# Mutating a nanobody against a Fusobacterium DUF386 protein

The target is a DUF386 domain-containing protein from Fusobacterium.

Target sequence: MIVGKLKDIGLYKGLSKNLDKAIDSILKEEYKKGNVGKNEIDGEKVFFNVQEIEATKDVEEALFETHKKYIDIQIVIDGVENYGVLLSDEGLEVAEPFNYENDFGLFKKSPETIFTLCPEDFIIFFTDEPHMPCLKVNEKKSIKKVVYKIEK

Starting nanobody, numbered sequentially along the chain: QVQLQESGGGLVQAGGSLRLSCAASGGTFRIYAMGWFRQAPGKEREFVAASGWYSGAIYYADSVRGRFTISRDNAKNTVYLEMNSLKPEDTAVYYCAASNYYLEVMQEEEDFDFWGQGTQVTVSS

All structures and binding effects here are computed rather than measured, and may be mistaken.

## Y32F and Y101Q

The binder's Y32, in CDR1, hydrogen-bonds to target E96 and rests against E96 and L106. Its Y101, in CDR3, lies against target N102.

Q: What is the predicted net effect of Y32F and Y101Q on binding?

A: A net gain, and this variant becomes the working design. F32 keeps the packing without the hydrogen bond, while Q101 only grazes target N102. The hydroxyl at 32 appears dispensable, though either mutation could be behind the gain.

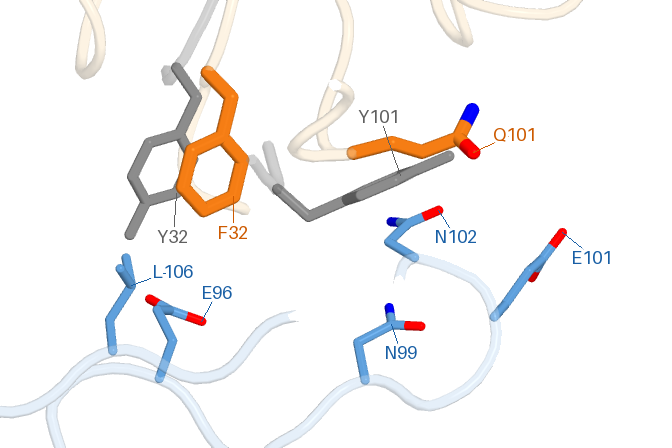
Y32F and Y101Q near target E96, N102 and L106, with old side chains gray, new ones orange and target residues blue. Each close-up shows one of several predicted models, with close polar atoms joined by dashes; a bond that most other predictions lack is treated as absent in the text.

## Y54F and Y102M

In CDR2, binder Y54 leans on target L63 and hydrogen-bonds to its backbone. In CDR3, Y102 meets target F104.

Q: Briefly, what do Y54F and Y102M do to predicted binding?

A: Essentially nothing, so neither is kept. F54 loses the bond to target L63 but still packs there, and its backbone bonds to K57. M102 reaches target F104 and L106. Both replacements probably preserve enough hydrophobic surface to stand in for tyrosine.

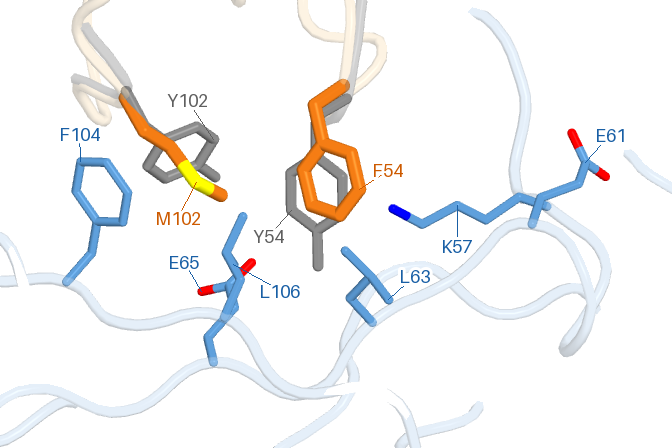
Y54F and Y102M with target K57, L63, F104 and L106.

## S55T and I58V

Binder S55, in CDR2, brushes target I53 and C134. Nearby I58 makes a backbone-to-backbone hydrogen bond with target E52 and sits against E54.

Q: Is the target expected to be bound less tightly after S55T and I58V?

A: No, about equally tightly, and the working design stands. T55 stays in marginal contact, while V58 keeps the earlier contacts and adds packing against target E52. A backbone bond plausibly cares little about such conservative swaps.

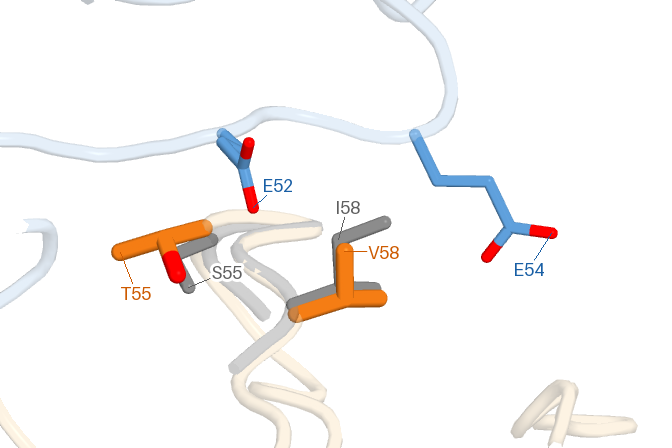
I58V and S55T with target E52 and E54.

## R30K and G56Q

The binder's R30, in CDR1, lies against target E96 and forms a salt bridge with it. Its G56, in CDR2, pairs backbones with target E54.

Q: Would R30K and G56Q likely compromise the binder's hold?

A: Unlikely; the modelled hold stays about the same, and both are dropped. Q56 retains the backbone bond, but K30 hardly reaches target E96. That salt bridge may contribute little, unless Q56 offsets its loss.

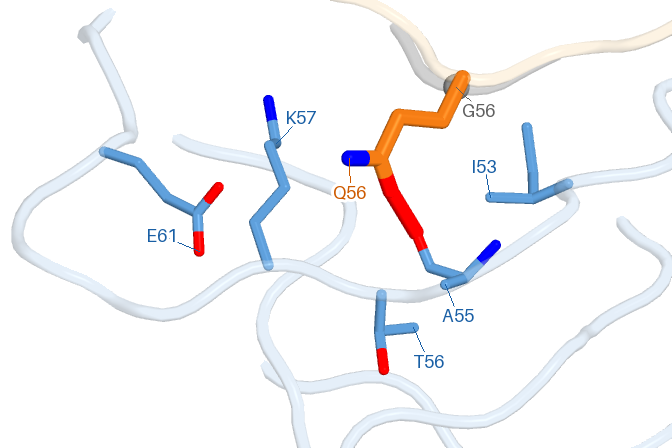
G56Q among target I53, A55, K57 and E61.

## V105D

Binder V105, in CDR3, nestles against target G37 and N49.

Q: What is the computed net effect on binding when the working design takes on V105D?

A: No net effect, so valine stays. D105 contacts target G37 and K38 and hydrogen-bonds to the K38 backbone. Binder F32 picks up target F104, but binder L103 loses its packing on N102, and E104 its backbone bond to Q51. The gains and losses seem to cancel.

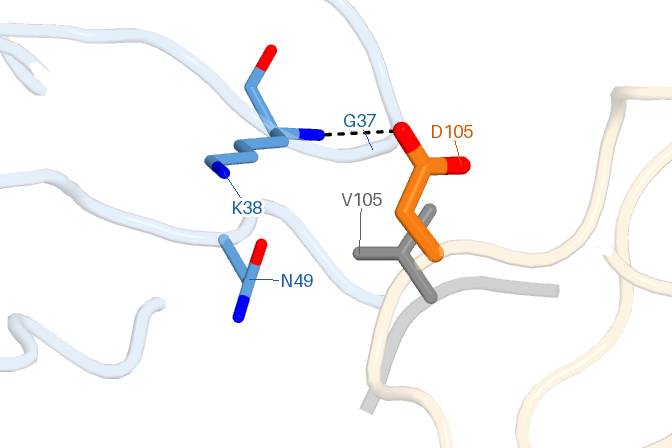
V105D beside target G37, K38 and N49.

## I58Y and E104D

Binder I58 bonds to the backbone of target E52 and touches E54. In CDR3, E104 forms a salt bridge with target K149 and hydrogen-bonds to N49 and Q51, but sits near the similarly charged E65 and D72.

Q: In short, how do I58Y and E104D affect modelled binding?

A: Hardly at all, and neither is carried forward. Y58 adds packing against target E52 and I53. The shorter D104 keeps its polar partners while standing clear of the target's acids. The contacts do not explain why these apparent advantages bring no gain.

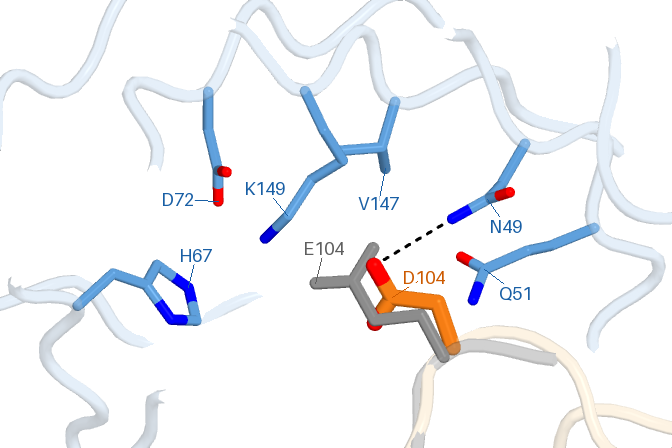
E104D with target N49, Q51, D72 and K149.

## L103R and Q107M

In the binder's CDR3, L103 rests on target N102, and Q107 skims target V36 and G37.

Q: Is the target predicted to be bound less tightly after L103R and Q107M?

A: No, more tightly, and both join the working design. M107 settles against target V36, while R103 makes only light contact with N102. Binder Q101 also gains hydrogen bonds to target N99 and N102. Methionine's hydrophobic contact or a better-seated loop could be responsible, but this variant cannot separate the mutations.

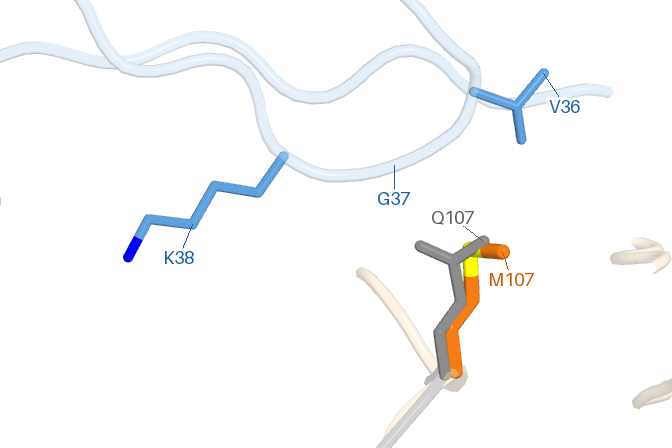
Q107M next to target V36, G37 and K38.

## R30H and F32W

Binder R30 now only brushes target L63, E96 and L106, while F32 packs against the latter two.

Q: Would R30H and F32W be expected to loosen the binder's hold?

A: Unlikely; the predicted hold tightens, and both are kept. H30 scarcely meets target E96, and W32 lies against E96 and L106. Elsewhere, binder Y54 gains packing on target K57 and A62, and Y102 on L106. The larger ring may help seat the neighboring loops, although R30H could contribute too.

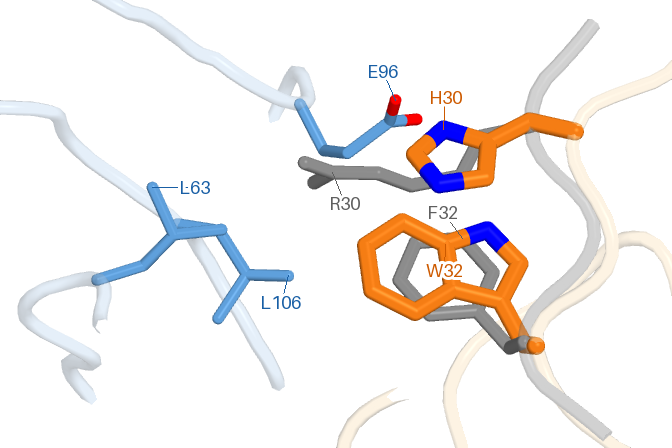
F32W and R30H with target L63, E96 and L106.

## A57V

Binder A57, in CDR2, is in faint contact with target Q51, E52 and I53.

Q: What net change in binding is predicted for A57V?

A: A net loss, so alanine stays. V57 presses against target Q51 and I53, but binder Y54 loses contact with A62, Q101 with N99, and Y102 with L106. The extra bulk probably nudges the binder away from more useful contacts.

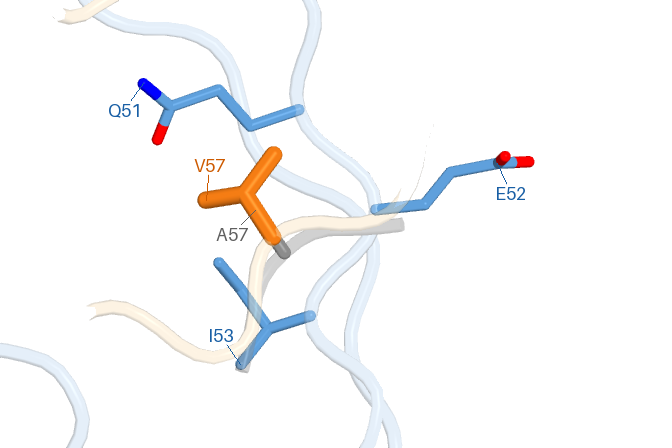
A57V against target Q51, E52 and I53.

## S55F and R103K

Binder S55 grazes target I53 and K57. Binder R103 now packs against target N102 and hydrogen-bonds to it.

Q: Briefly, what do S55F and R103K do to computed binding?

A: They impair it, and are discarded. F55 approaches target E65, L106 and P133 without packing firmly, and K103 lacks the bond to N102. Binder Q101 also loses target N99, and Y102 loses L106. An ill-fitting ring, the loss of arginine's hydrogen bond, or both may be to blame.

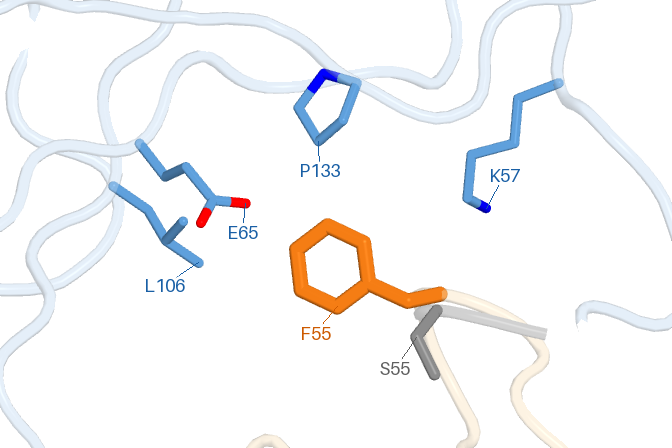
S55F among target K57, E65, L106 and P133.

## W32L

The binder's W32 spans target E96 and L106.

Q: Will the modelled binder hold the target less tightly after W32L?

A: Yes, far less tightly, so tryptophan remains. L32 finds no lasting contact with the target. Binder Y54 also stops packing against target K57, and Y102 against L106. Since tyrosine, phenylalanine and tryptophan all reach this patch, it seems to need a broad aromatic ring rather than hydrophobicity alone.

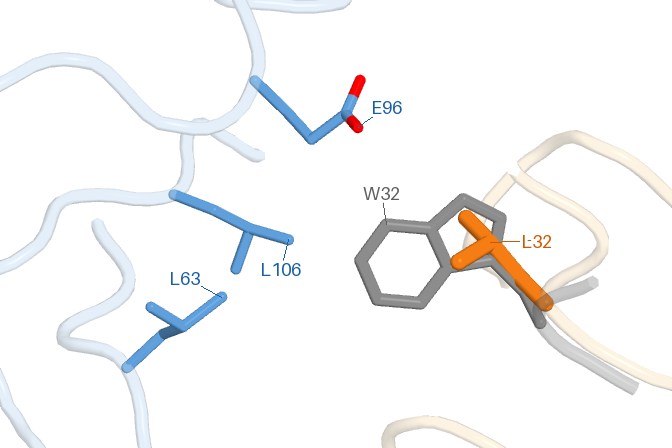
W32L with target L63, E96 and L106.

## Y102S

Binder Y102 lies against target F104 and L106, and its backbone hydrogen-bonds to target N102.

Q: Would Y102S likely compromise the binder's grip?

A: Yes, the predicted grip weakens greatly, and the mutation is dropped. S102 keeps the backbone bond and some contact with target F104, but misses L106. Binder Y54 also loses packing on target K57 and A62. Small, polar serine probably leaves too much hydrophobic surface uncovered.

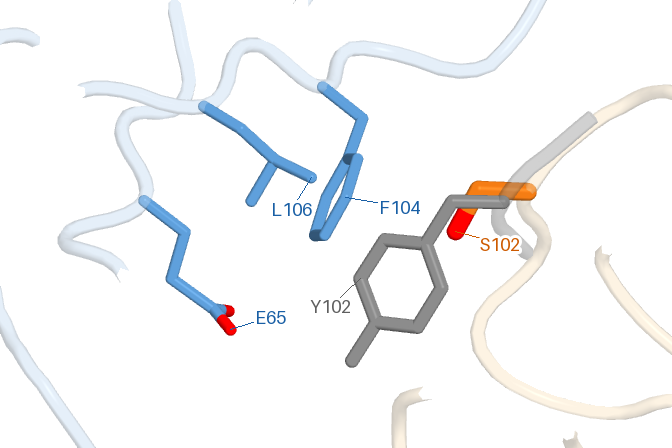
Y102S near target E65, F104 and L106.

## Y102M

The working design still has Y102 covering target F104 and L106.

Q: What is the expected net effect of Y102M on binding?

A: No net effect, and tyrosine is retained. M102 contacts both residues and keeps the backbone bond to target N102. Set beside serine, this suggests that position 102 needs hydrophobic reach, with or without a ring.

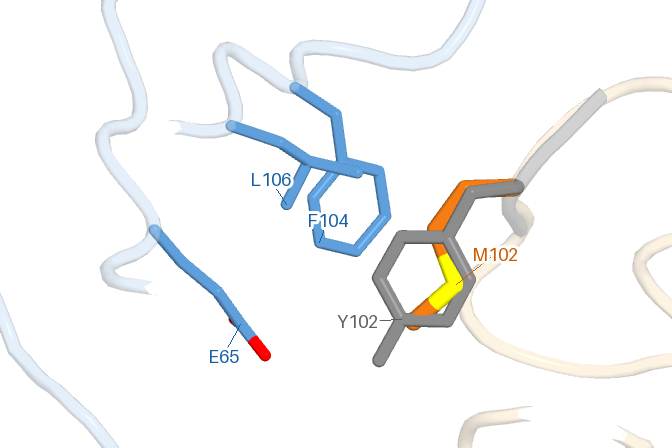
Y102M near target E65, F104 and L106.

## Y54V and G56V

Binder Y54 fits against target K57, A62 and L63, with hydrogen bonds to K57 and the L63 backbone. Binder G56 pairs backbones with target E54.

Q: In brief, how does predicted binding fare with Y54V and G56V?

A: It is severely impaired, and neither is kept. V54 retains only its backbone bond to target K57. V56 touches target I53 but loses the backbone pairing, and CDR3 gives up contacts with target N99, N102 and L106. Valine may be too short at 54 or disruptive at 56, and their shares of the loss are unknown.

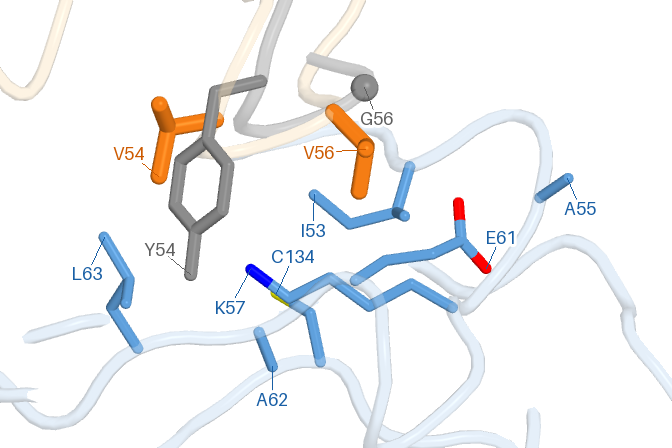
Y54V and G56V with target I53, K57, A62 and L63.

## Y54H

Here binder Y54, which packs against target K57, A62 and L63, is mutated alone.

Q: Is the target expected to be bound less tightly after Y54H?

A: Yes, less tightly, so tyrosine stays. H54 keeps the backbone bond to target K57, hydrogen-bonds to E65 and touches L106, but abandons the old packing. Some CDR3 contacts go too. Because phenylalanine was tolerated earlier, the likely problem is that this smaller, more polar ring no longer covers target L63.

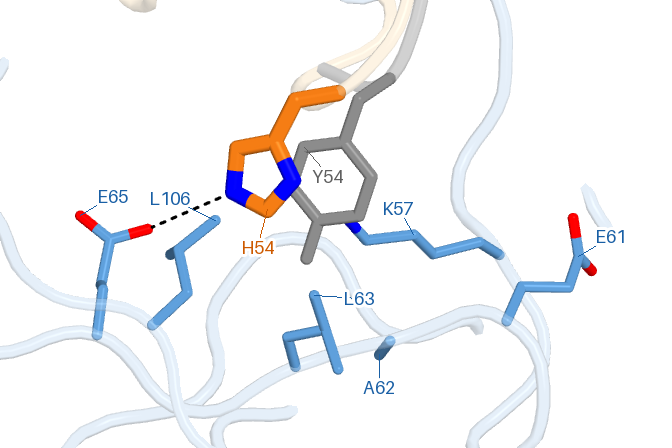
Y54H with target K57, L63, E65 and L106.

## G56T

Binder G56 has no side chain and hydrogen-bonds to target E54 backbone to backbone.

Q: Would G56T likely compromise the binder's hold on the target?

A: Unlikely; the computed hold tightens, and T56 enters the working design. It preserves the pairing and adds hydrogen bonds to the backbone of target E54 and A55, although binder I58 stops packing against E54. Threonine's hydroxyl is the likely asset, since neither glutamine nor the similarly shaped valine made these extra bonds.

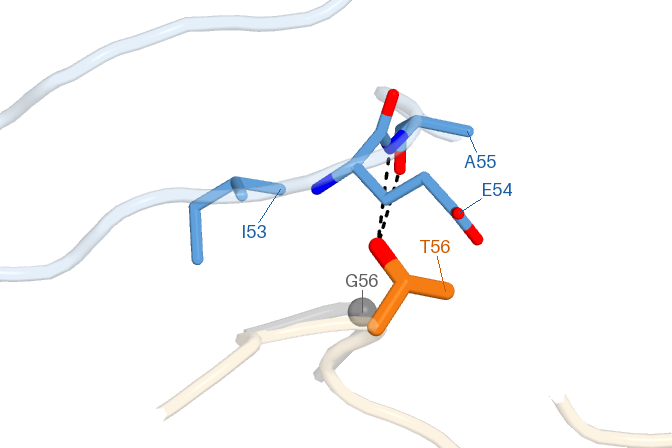
G56T alongside target I53, E54 and A55.

## What this target wants from a binder

The best design carries R30H, Y32W, G56T, Y101Q, L103R and Q107M, and is predicted to bind far better than the starting nanobody.

Final sequence: QVQLQESGGGLVQAGGSLRLSCAASGGTFHIWAMGWFRQAPGKEREFVAASGWYSTAIYYADSVRGRFTISRDNAKNTVYLEMNSLKPEDTAVYYCAASNQYREVMMEEEDFDFWGQGTQVTVSS

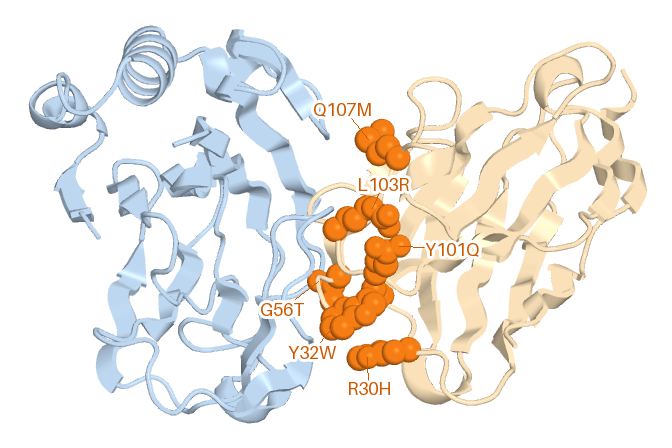
The final complex, with the target pale blue, the binder pale orange and side chains that differ from the start as orange spheres.

The predictions favor large side chains at binder positions 32, 54 and 102. Position 32 wants an aromatic ring against target E96 and L106, with tryptophan in the best design. Position 54 suits tyrosine or phenylalanine against target L63. Position 102 needs enough hydrophobic length, from tyrosine or methionine, to cover target F104 and L106.

Around these, the favored design pairs the backbone of binder positions 56 and 58 with target E54 and E52, reinforced by threonine at 56. Binder Q101 and R103 make polar contacts with the target loop bearing N99, E101 and N102, though neither was tested alone. Salt bridges also join binder E104 to target K149, and the unmutated framework residues R65 and R72 to target E52 and E54.

The predictions argue against leucine at 32, serine at 102, histidine at 54 and valine at 57, and against the pairs Y54V with G56V and S55F with R103K. A new contact is best judged together with whatever it dislodges in the other loops.